# Substitutions in a nanobody against a DUF1257 domain-containing protein

The target, a DUF1257 domain-containing protein from Oscillatoriaceae: MSHFSTLRTKITDAEILKTSLRDLGISVKSDADVRGYNGQRVRSDLVAVLEGEYDLGWSRNSDGTYDLIADLWGVAKKHNQTELINAINQKYAVNKTLNEVRRPGLQNANVKLVVQ

The starting nanobody, numbered sequentially along its chain: QVQLVESGGGLVQAGDSLTLSCAASGRSISIYNMGWFRQHPGKEREFVASISFSGSSTYYADSVKGRFTISRDDVKNMVYLQMNSLKPEDTAVYYCAAATIARRVEPPRNIAYWGQGTQVTVSS

Predicted structure:
Amino acid sequence: MSHFSTLRTKITDAEILKTSLRDLGISVKSDADVRGYNGQRVRSDLVAVLEGEYDLGWSRNSDGTYDLIADLWGVAKKHNQTELINAINQKYAVNKTLNEVRRPGLQNANVKLVVQ
Amino acid sequence: QVQLVESGGGLVQAGDSLTLSCAASGRSISIYNMGWFRQHPGKEREFVASISFSGSSTYYADSVKGRFTISRDDVKNMVYLQMNSLKPEDTAVYYCAAATIARRVEPPRNIAYWGQGTQVTVSS
């Protein structure tokens, strides 16, 4: 029996998602299994490791968006999954916006390295 | 790193109210689940109350439910424990505690940062 849910997200940038998870103090694994009910596992591109025996995972779709993959019933045993998922999505959105405003043009990044 | 400093402890009489404060420094508490533990003489620290990082969820030990209220003020970087209807059994050192949002506060092993403690003594 599988309790894994797959939920569409607006996430498109795995590096920003990783940064966002780390900013929240959440341990991150790449290309790893999401833990679920009764020892079930689903491979995902990115995993947020939570207390307990359940994780949150994200996998990239062909259209470049990421799906959230998790046994949300299991996550709910120790966490408020809605609160946690909302915090991750909010941090991602803030970091994505900041990255787009601050995204270095060639001159910003290269000026730091080339203009010594 | 987060430093936690409790205040507001003291000697009170049974039935009194008391407010504990926890001042955090070093980092914003907005990314931590926060809580209070207490330690009776000769015993291990026991969970008292917790509040999630967003403030949307609170949890209480059965022995304090209905009497204690945890709250947080992320702008001031403060956590509070309002203690009403105090009993002699509430006499303990009270500790502020922080856990990352990926961990519950309730198990003491999950705590990343502890305060130094403040004594509460409730006389009969």
């Amino acid at each position: 029996m599988s309790h894994f849910s797959t939920l569409r997200t607006k996430i498109t940038d795995a590096e920003i998602l990783k940064t966002s998870l780390r900013d929240l103090g959440i341990s991150v694994k790449s290309d790893a299994d999401v833990r679920g009910y009764n020892g079930q596992r689903v491979r995902s591109d990115l995993v947020a490791v939570l207390e307990g025996e359940y994780d949150l995972g994200w996998s990239r779709n062909s259209d470049g968006t990421y799906d959230l993959i998790a046994d949300l019933w299991g996550v709910a045993k120790k966490h408020n999954q809605t609160e946690l998922i909302n915090a991750i999505n909010q941090k991602y959105a803030v970091n994505k916006t900041l990255n787009e405003v601050r995204r270095p043009g060639l001159q910003n990044a290269n000026v730091k390295l080339v203009v010594q | 790193q987060v430093q936690l400093v409790e205040s507001g402890g003291g000697l009170v009489q049974a039935g009194d109210s008391l407010t504990l404060s926890c001042a955090a420094s070093g980092r914003s508490i907005s990314i931590y689940n926060m809580g209070w533990f207490r330690q009776h003489p000769g015993k291990e620290r026991e969970f008292v109350a917790s509040i999630s990082f967003s403030g949307s969820s609170t949890y209480y030990a059965d022995s304090v439910k209905g009497r204690f209220t945890i709250s947080r003020d992320d702008v001031k970087n403060m956590v509070y424990l309002q203690m009403n209807s105090l009993k002699p059994e509430d006499t303990a050192v009270y500790y502020c505690a922080a856990a990352t949002i990926a961990r519950r506060v309730e198990p003491p092993r999950n705590i990343a940062y502890w305060g130094q403690g403040t004594q509460v003594t409730v006389s009969s």

All structures and binding effects described here were computed, not measured.

## Trial 1: A102G/R103Y

The model said A102G/R103Y greatly weakened the interface. In the starting binder's CDR3, A102 had rested against target I26 and L50 and formed a backbone-to-backbone hydrogen bond with target E51, which R103 also touched. The variant had no reliable pose. Glycine may have removed useful packing and loosened the loop, but tyrosine could share the blame.

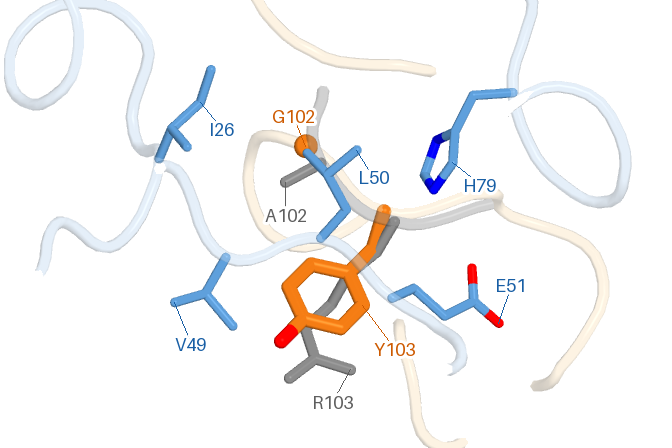
A102G/R103Y overlaid on the starting pose near target I26, L50 and E51, with old side chains gray, new ones orange and target residues blue. Only one of the repeated predictions is pictured each time, with dashes for its possible hydrogen bonds; the text follows the consensus of the predictions, so the two can differ.

## Trial 2: T100S/R103S

Introduced into the binder, T100S/R103S left predicted affinity about the same. In CDR3, S100 hydrogen-bonded to the backbone of target G25, which threonine had only grazed, while S103 gave up arginine's packing and merely brushed target E51 and H79. Gain and loss may have cancelled. The starting design remained the incumbent.

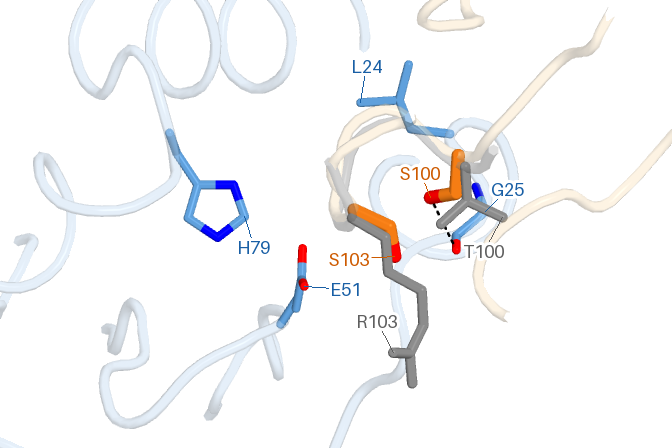
T100S/R103S beside target G25, E51 and H79.

## Trial 3: S52D

The S52D variant was expected to bind far less tightly than the incumbent. S52, in CDR2, had hydrogen-bonded to E83 on a target helix, and with aspartate no dependable pose emerged. Replacing a hydroxyl with a carboxylate probably set two negative charges against each other.

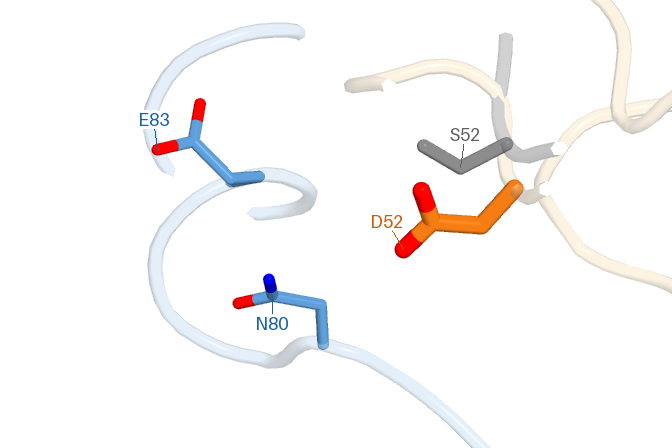
S52D beside target N80 and E83.

## Trial 4: I31D/R104T

With I31D/R104T installed, the nanobody was predicted to be a superior binder, and it became the incumbent. In CDR1, I31 had only skimmed target D23 and L24, whereas D31 packed against L24 and formed a salt bridge with target K91.

In CDR3, R104 had made a salt bridge with target E51 but held its positive charge near target K78. T104 removed that likely repulsion, kept the backbone hydrogen bond to E51 and added one through its side chain. Elsewhere, binder R27 gained a hydrogen bond to the D23 backbone, and S52 lost its bond to target E83. Either substitution could have driven the gain.

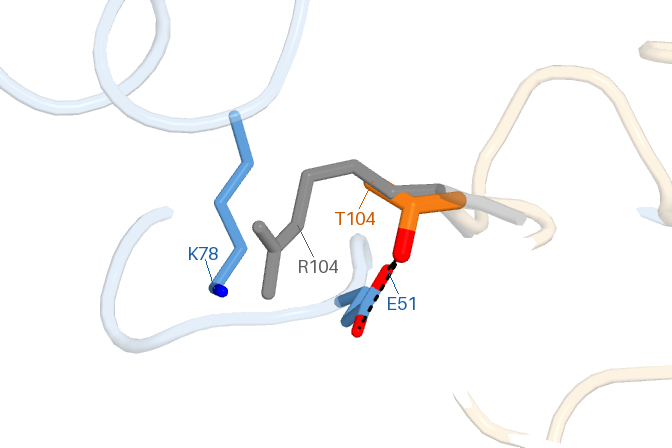
R104T beside target E51 and K78.

## Trial 5: D31P/A102L

According to the model, D31P/A102L severely weakened the interface. No credible pose was found. Proline could not reproduce D31's salt bridge with target K91, and leucine may have been too bulky for alanine's place against target I26 and L50. The two effects could not be separated.

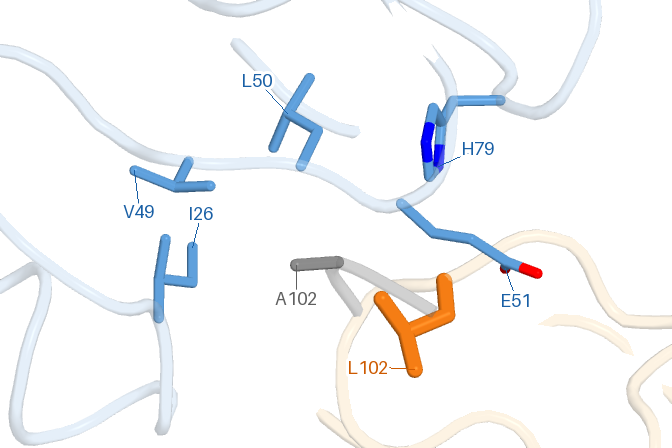
A102L overlaid on the earlier pose near target I26, L50 and E51.

## Trial 6: F53N

Introduced alone, F53N badly compromised predicted affinity. The CDR2 phenylalanine had lain against E83 and A87 on a target helix, and without it the binder could not be placed with confidence. A small, polar amide was probably a poor replacement for the ring's broad nonpolar face.

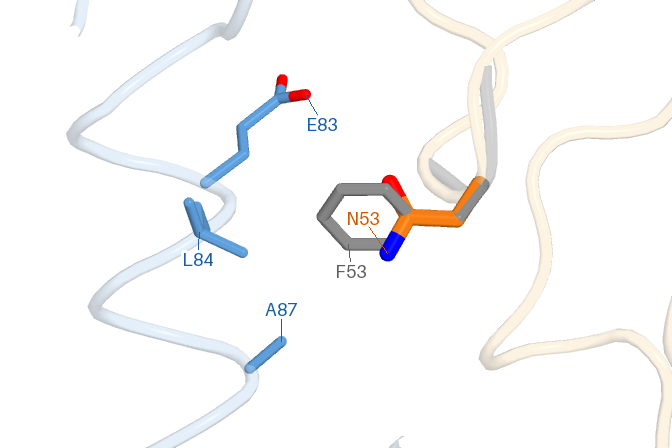
F53N overlaid on the earlier pose near target E83, L84 and A87.

## Trial 7: S28G/D31N

The S28G/D31N variant was expected to bind less tightly than the incumbent. CDR1 position 28 made no lasting contact with either side chain. N31 still packed against target L24 but lost the salt bridge to K91. Binder R27 also lost its bond to target D23, although S52 regained its bond to E83. The missing charge was a plausible cause, but glycine's flexibility may have contributed.

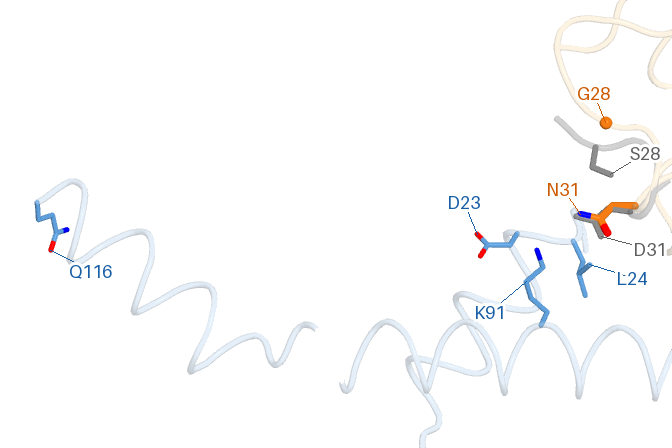
S28G/D31N near target D23, L24 and K91.

## Trial 8: S57E/R103S/E106K

Carrying S57E/R103S/E106K, the nanobody was modelled as a superior binder and took over as incumbent. E57, in CDR2, just reached target N80, where serine had made no stable contact. In CDR3, S103 replaced arginine's packing on target E51 with a hydrogen bond, while binder T104 and N110 each lost one to that residue. Position 106 had no steady contact before or after. These mixed changes did not clearly explain the gain or single out a substitution.

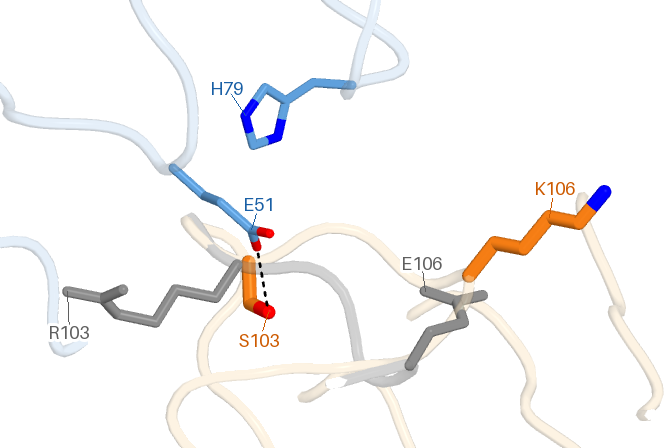
R103S and E106K, with target E51 and H79.

## Trial 9: D31R

The model indicated that D31R greatly weakened the interface. Arginine kept the packing against target L24 and added a hydrogen bond to the D23 backbone, but the salt bridge with K91 was gone. Reversing the charge near that lysine probably cost much more than the new bond returned.

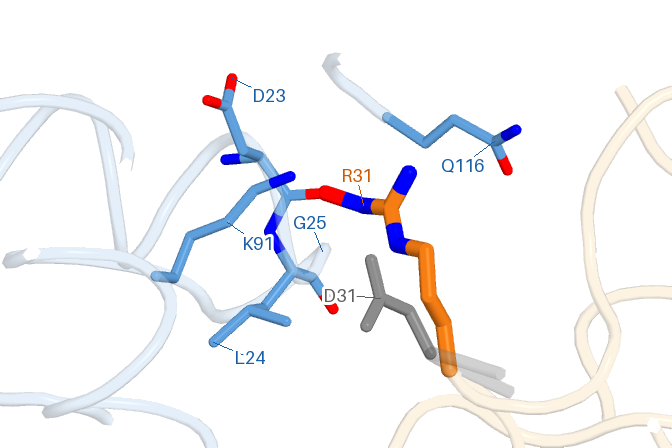
D31R beside target D23, L24 and K91.

## Trial 10: S54D/S56G/A102L

Introduced together, S54D/S56G/A102L sharply reduced predicted affinity. The model settled on no convincing pose. In CDR2, S54 and S56 had both hydrogen-bonded to target E83; aspartate brought a like charge, and glycine had no hydroxyl to offer. Leucine may again have crowded target I26 and L50, so any of the three could have been responsible.

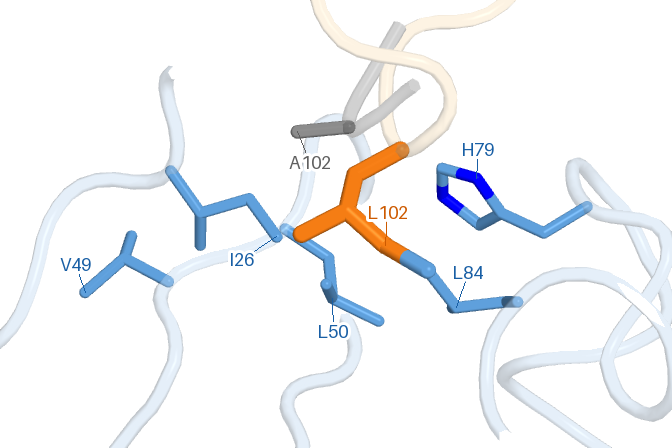
A102L near target I26, V49 and L50.

## Trial 11: P107S

The P107S variant was expected to bind more tightly than the incumbent, and replaced it. Neither side chain at this CDR3 position made steady contact with the target. However, binder T104 and N110 recovered their hydrogen bonds to target E51, while S103 lost its own. Removing the rigid proline may have let the loop settle more favorably around that glutamate.

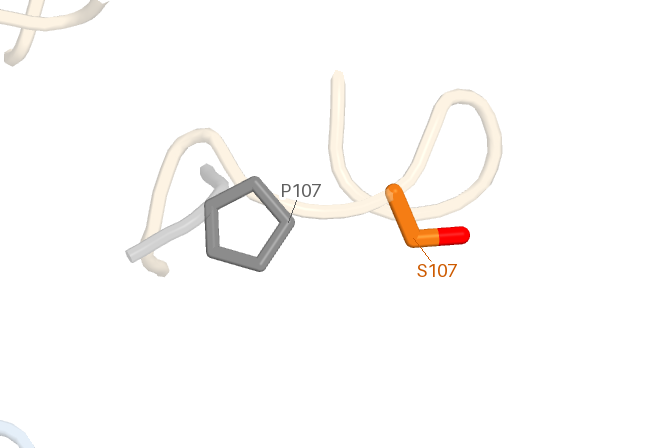
P107S with the two binders overlaid and no target residue near enough to draw.

## Trial 12: D31S

With D31S in place, the nanobody was predicted to be an inferior binder. Serine lost the salt bridge to target K91 and only grazed L24. Alongside the asparagine and arginine variants, this suggested that position 31 benefited from a negative charge, and that polarity alone was not enough.

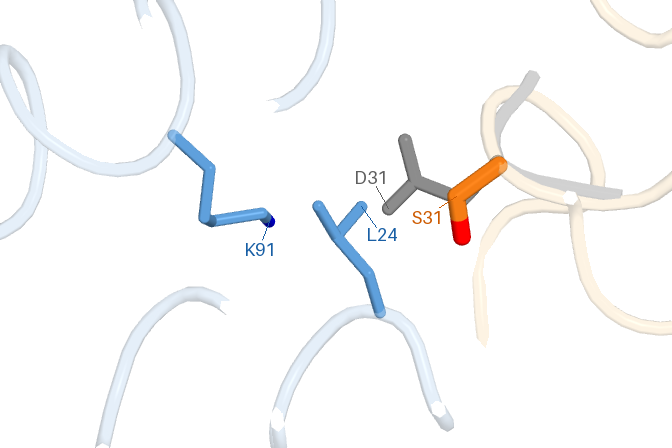
D31S beside target L24 and K91.

## Trial 13: R27H

The model said R27H left the interface about as strong as before. In CDR1, arginine's hydrogen bond to the backbone of target D23 gave way to a glancing touch from histidine. That bond apparently contributed little, and the incumbent was kept.

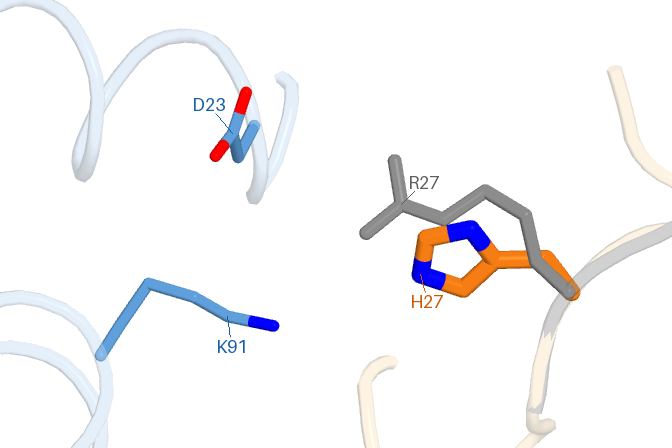
R27H near target D23 and K91.

## Trial 14: F53L/S54V

Introduced into CDR2, F53L/S54V heavily compromised predicted affinity. L53 packed against target E83 and made a backbone hydrogen bond to it, but lost phenylalanine's contact with A87. V54, lacking a hydroxyl, lost serine's bond to E83. Binder S52 and S56 gained bonds to target E83 and N80, respectively, without rescuing the variant. The lost ring, the lost hydroxyl or both may have mattered.

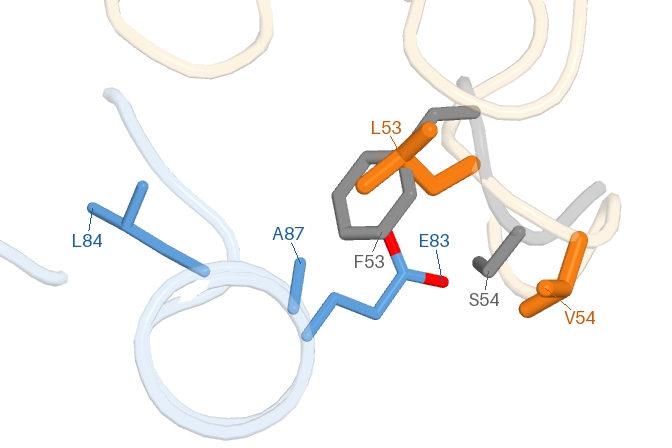
F53L/S54V beside target E83, L84 and A87.

## Trial 15: R27P

The R27P variant was expected to bind about as well as the incumbent, which stayed in place. Proline gave up the hydrogen bond to target D23 and made no persistent contact of its own. Like histidine, it suggested that this position carried little of the interface.

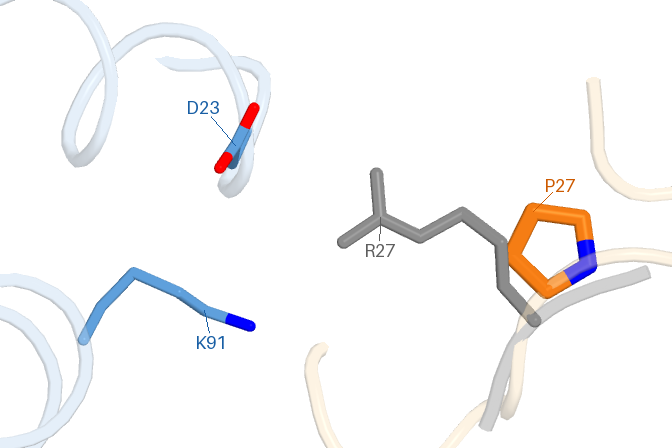
R27P near target D23 and K91.

## Trial 16: R27L/I101R/T104S

With R27L/I101R/T104S installed, the nanobody was predicted to be a far inferior binder. It had no trustworthy pose. In CDR3, I101 had nestled against target L24, I26 and L84, a nonpolar patch ill suited to charged arginine. Position 27 had tolerated other changes, and S104 kept threonine's hydroxyl, though not its methyl group. I101R was therefore the likeliest cause, but it was not tested alone.

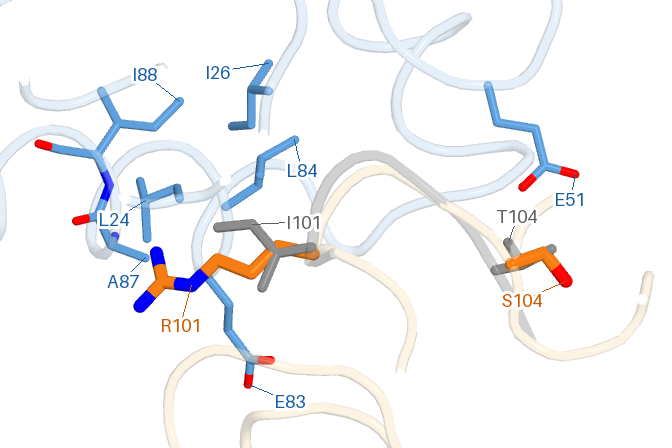
I101R and T104S overlaid on the earlier pose near target L24, I26, E51 and L84.

## The resulting design

The best design came from trial 11 and carried I31D/S57E/R103S/R104T/E106K/P107S. It had a confidently modelled interface and was predicted to bind far better than the starting nanobody.

Its sequence: QVQLVESGGGLVQAGDSLTLSCAASGRSISDYNMGWFRQHPGKEREFVASISFSGSETYYADSVKGRFTISRDDVKNMVYLQMNSLKPEDTAVYYCAAATIASTVKSPRNIAYWGQGTQVTVSS

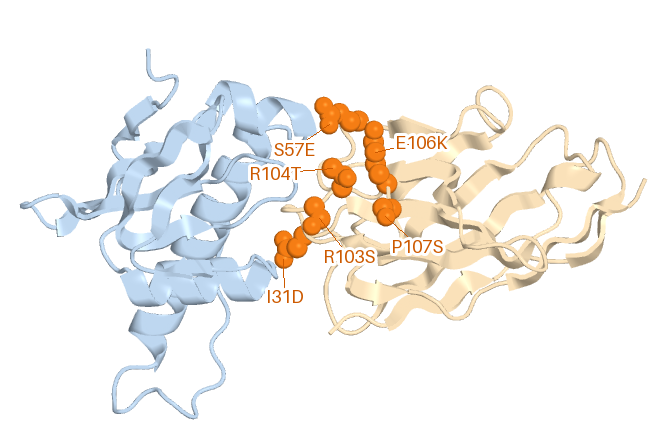
The whole final complex, with the target pale blue, the binder pale orange and side chains that differ from the start as orange spheres.

## What this target wants from a binder

The predictions favored an acidic side chain at binder position 31, pairing with target K91, and the aromatic F53 against target E83 and A87. The best design also kept the hydroxyls of S54 and S56 on E83, the hydrophobic I101 on target L24, I26 and L84, and the small A102 against I26 and L50. These four binder positions were changed only in combinations, so their individual requirements were less certain.

Around target E51, the predictions favored neutral hydrogen-bonding partners, T104 and N110, together with the backbone of A102. Serine was preferred to proline at binder position 107, probably for its effect on the loop, while position 27 tolerated quite different side chains.

The predictions argued against an acid at binder position 52 beside target E83, a neutral or positive residue in place of D31, and loss of the ring at 53. More tentatively, they disfavored charge at 101 and either glycine or a bulky side chain at 102.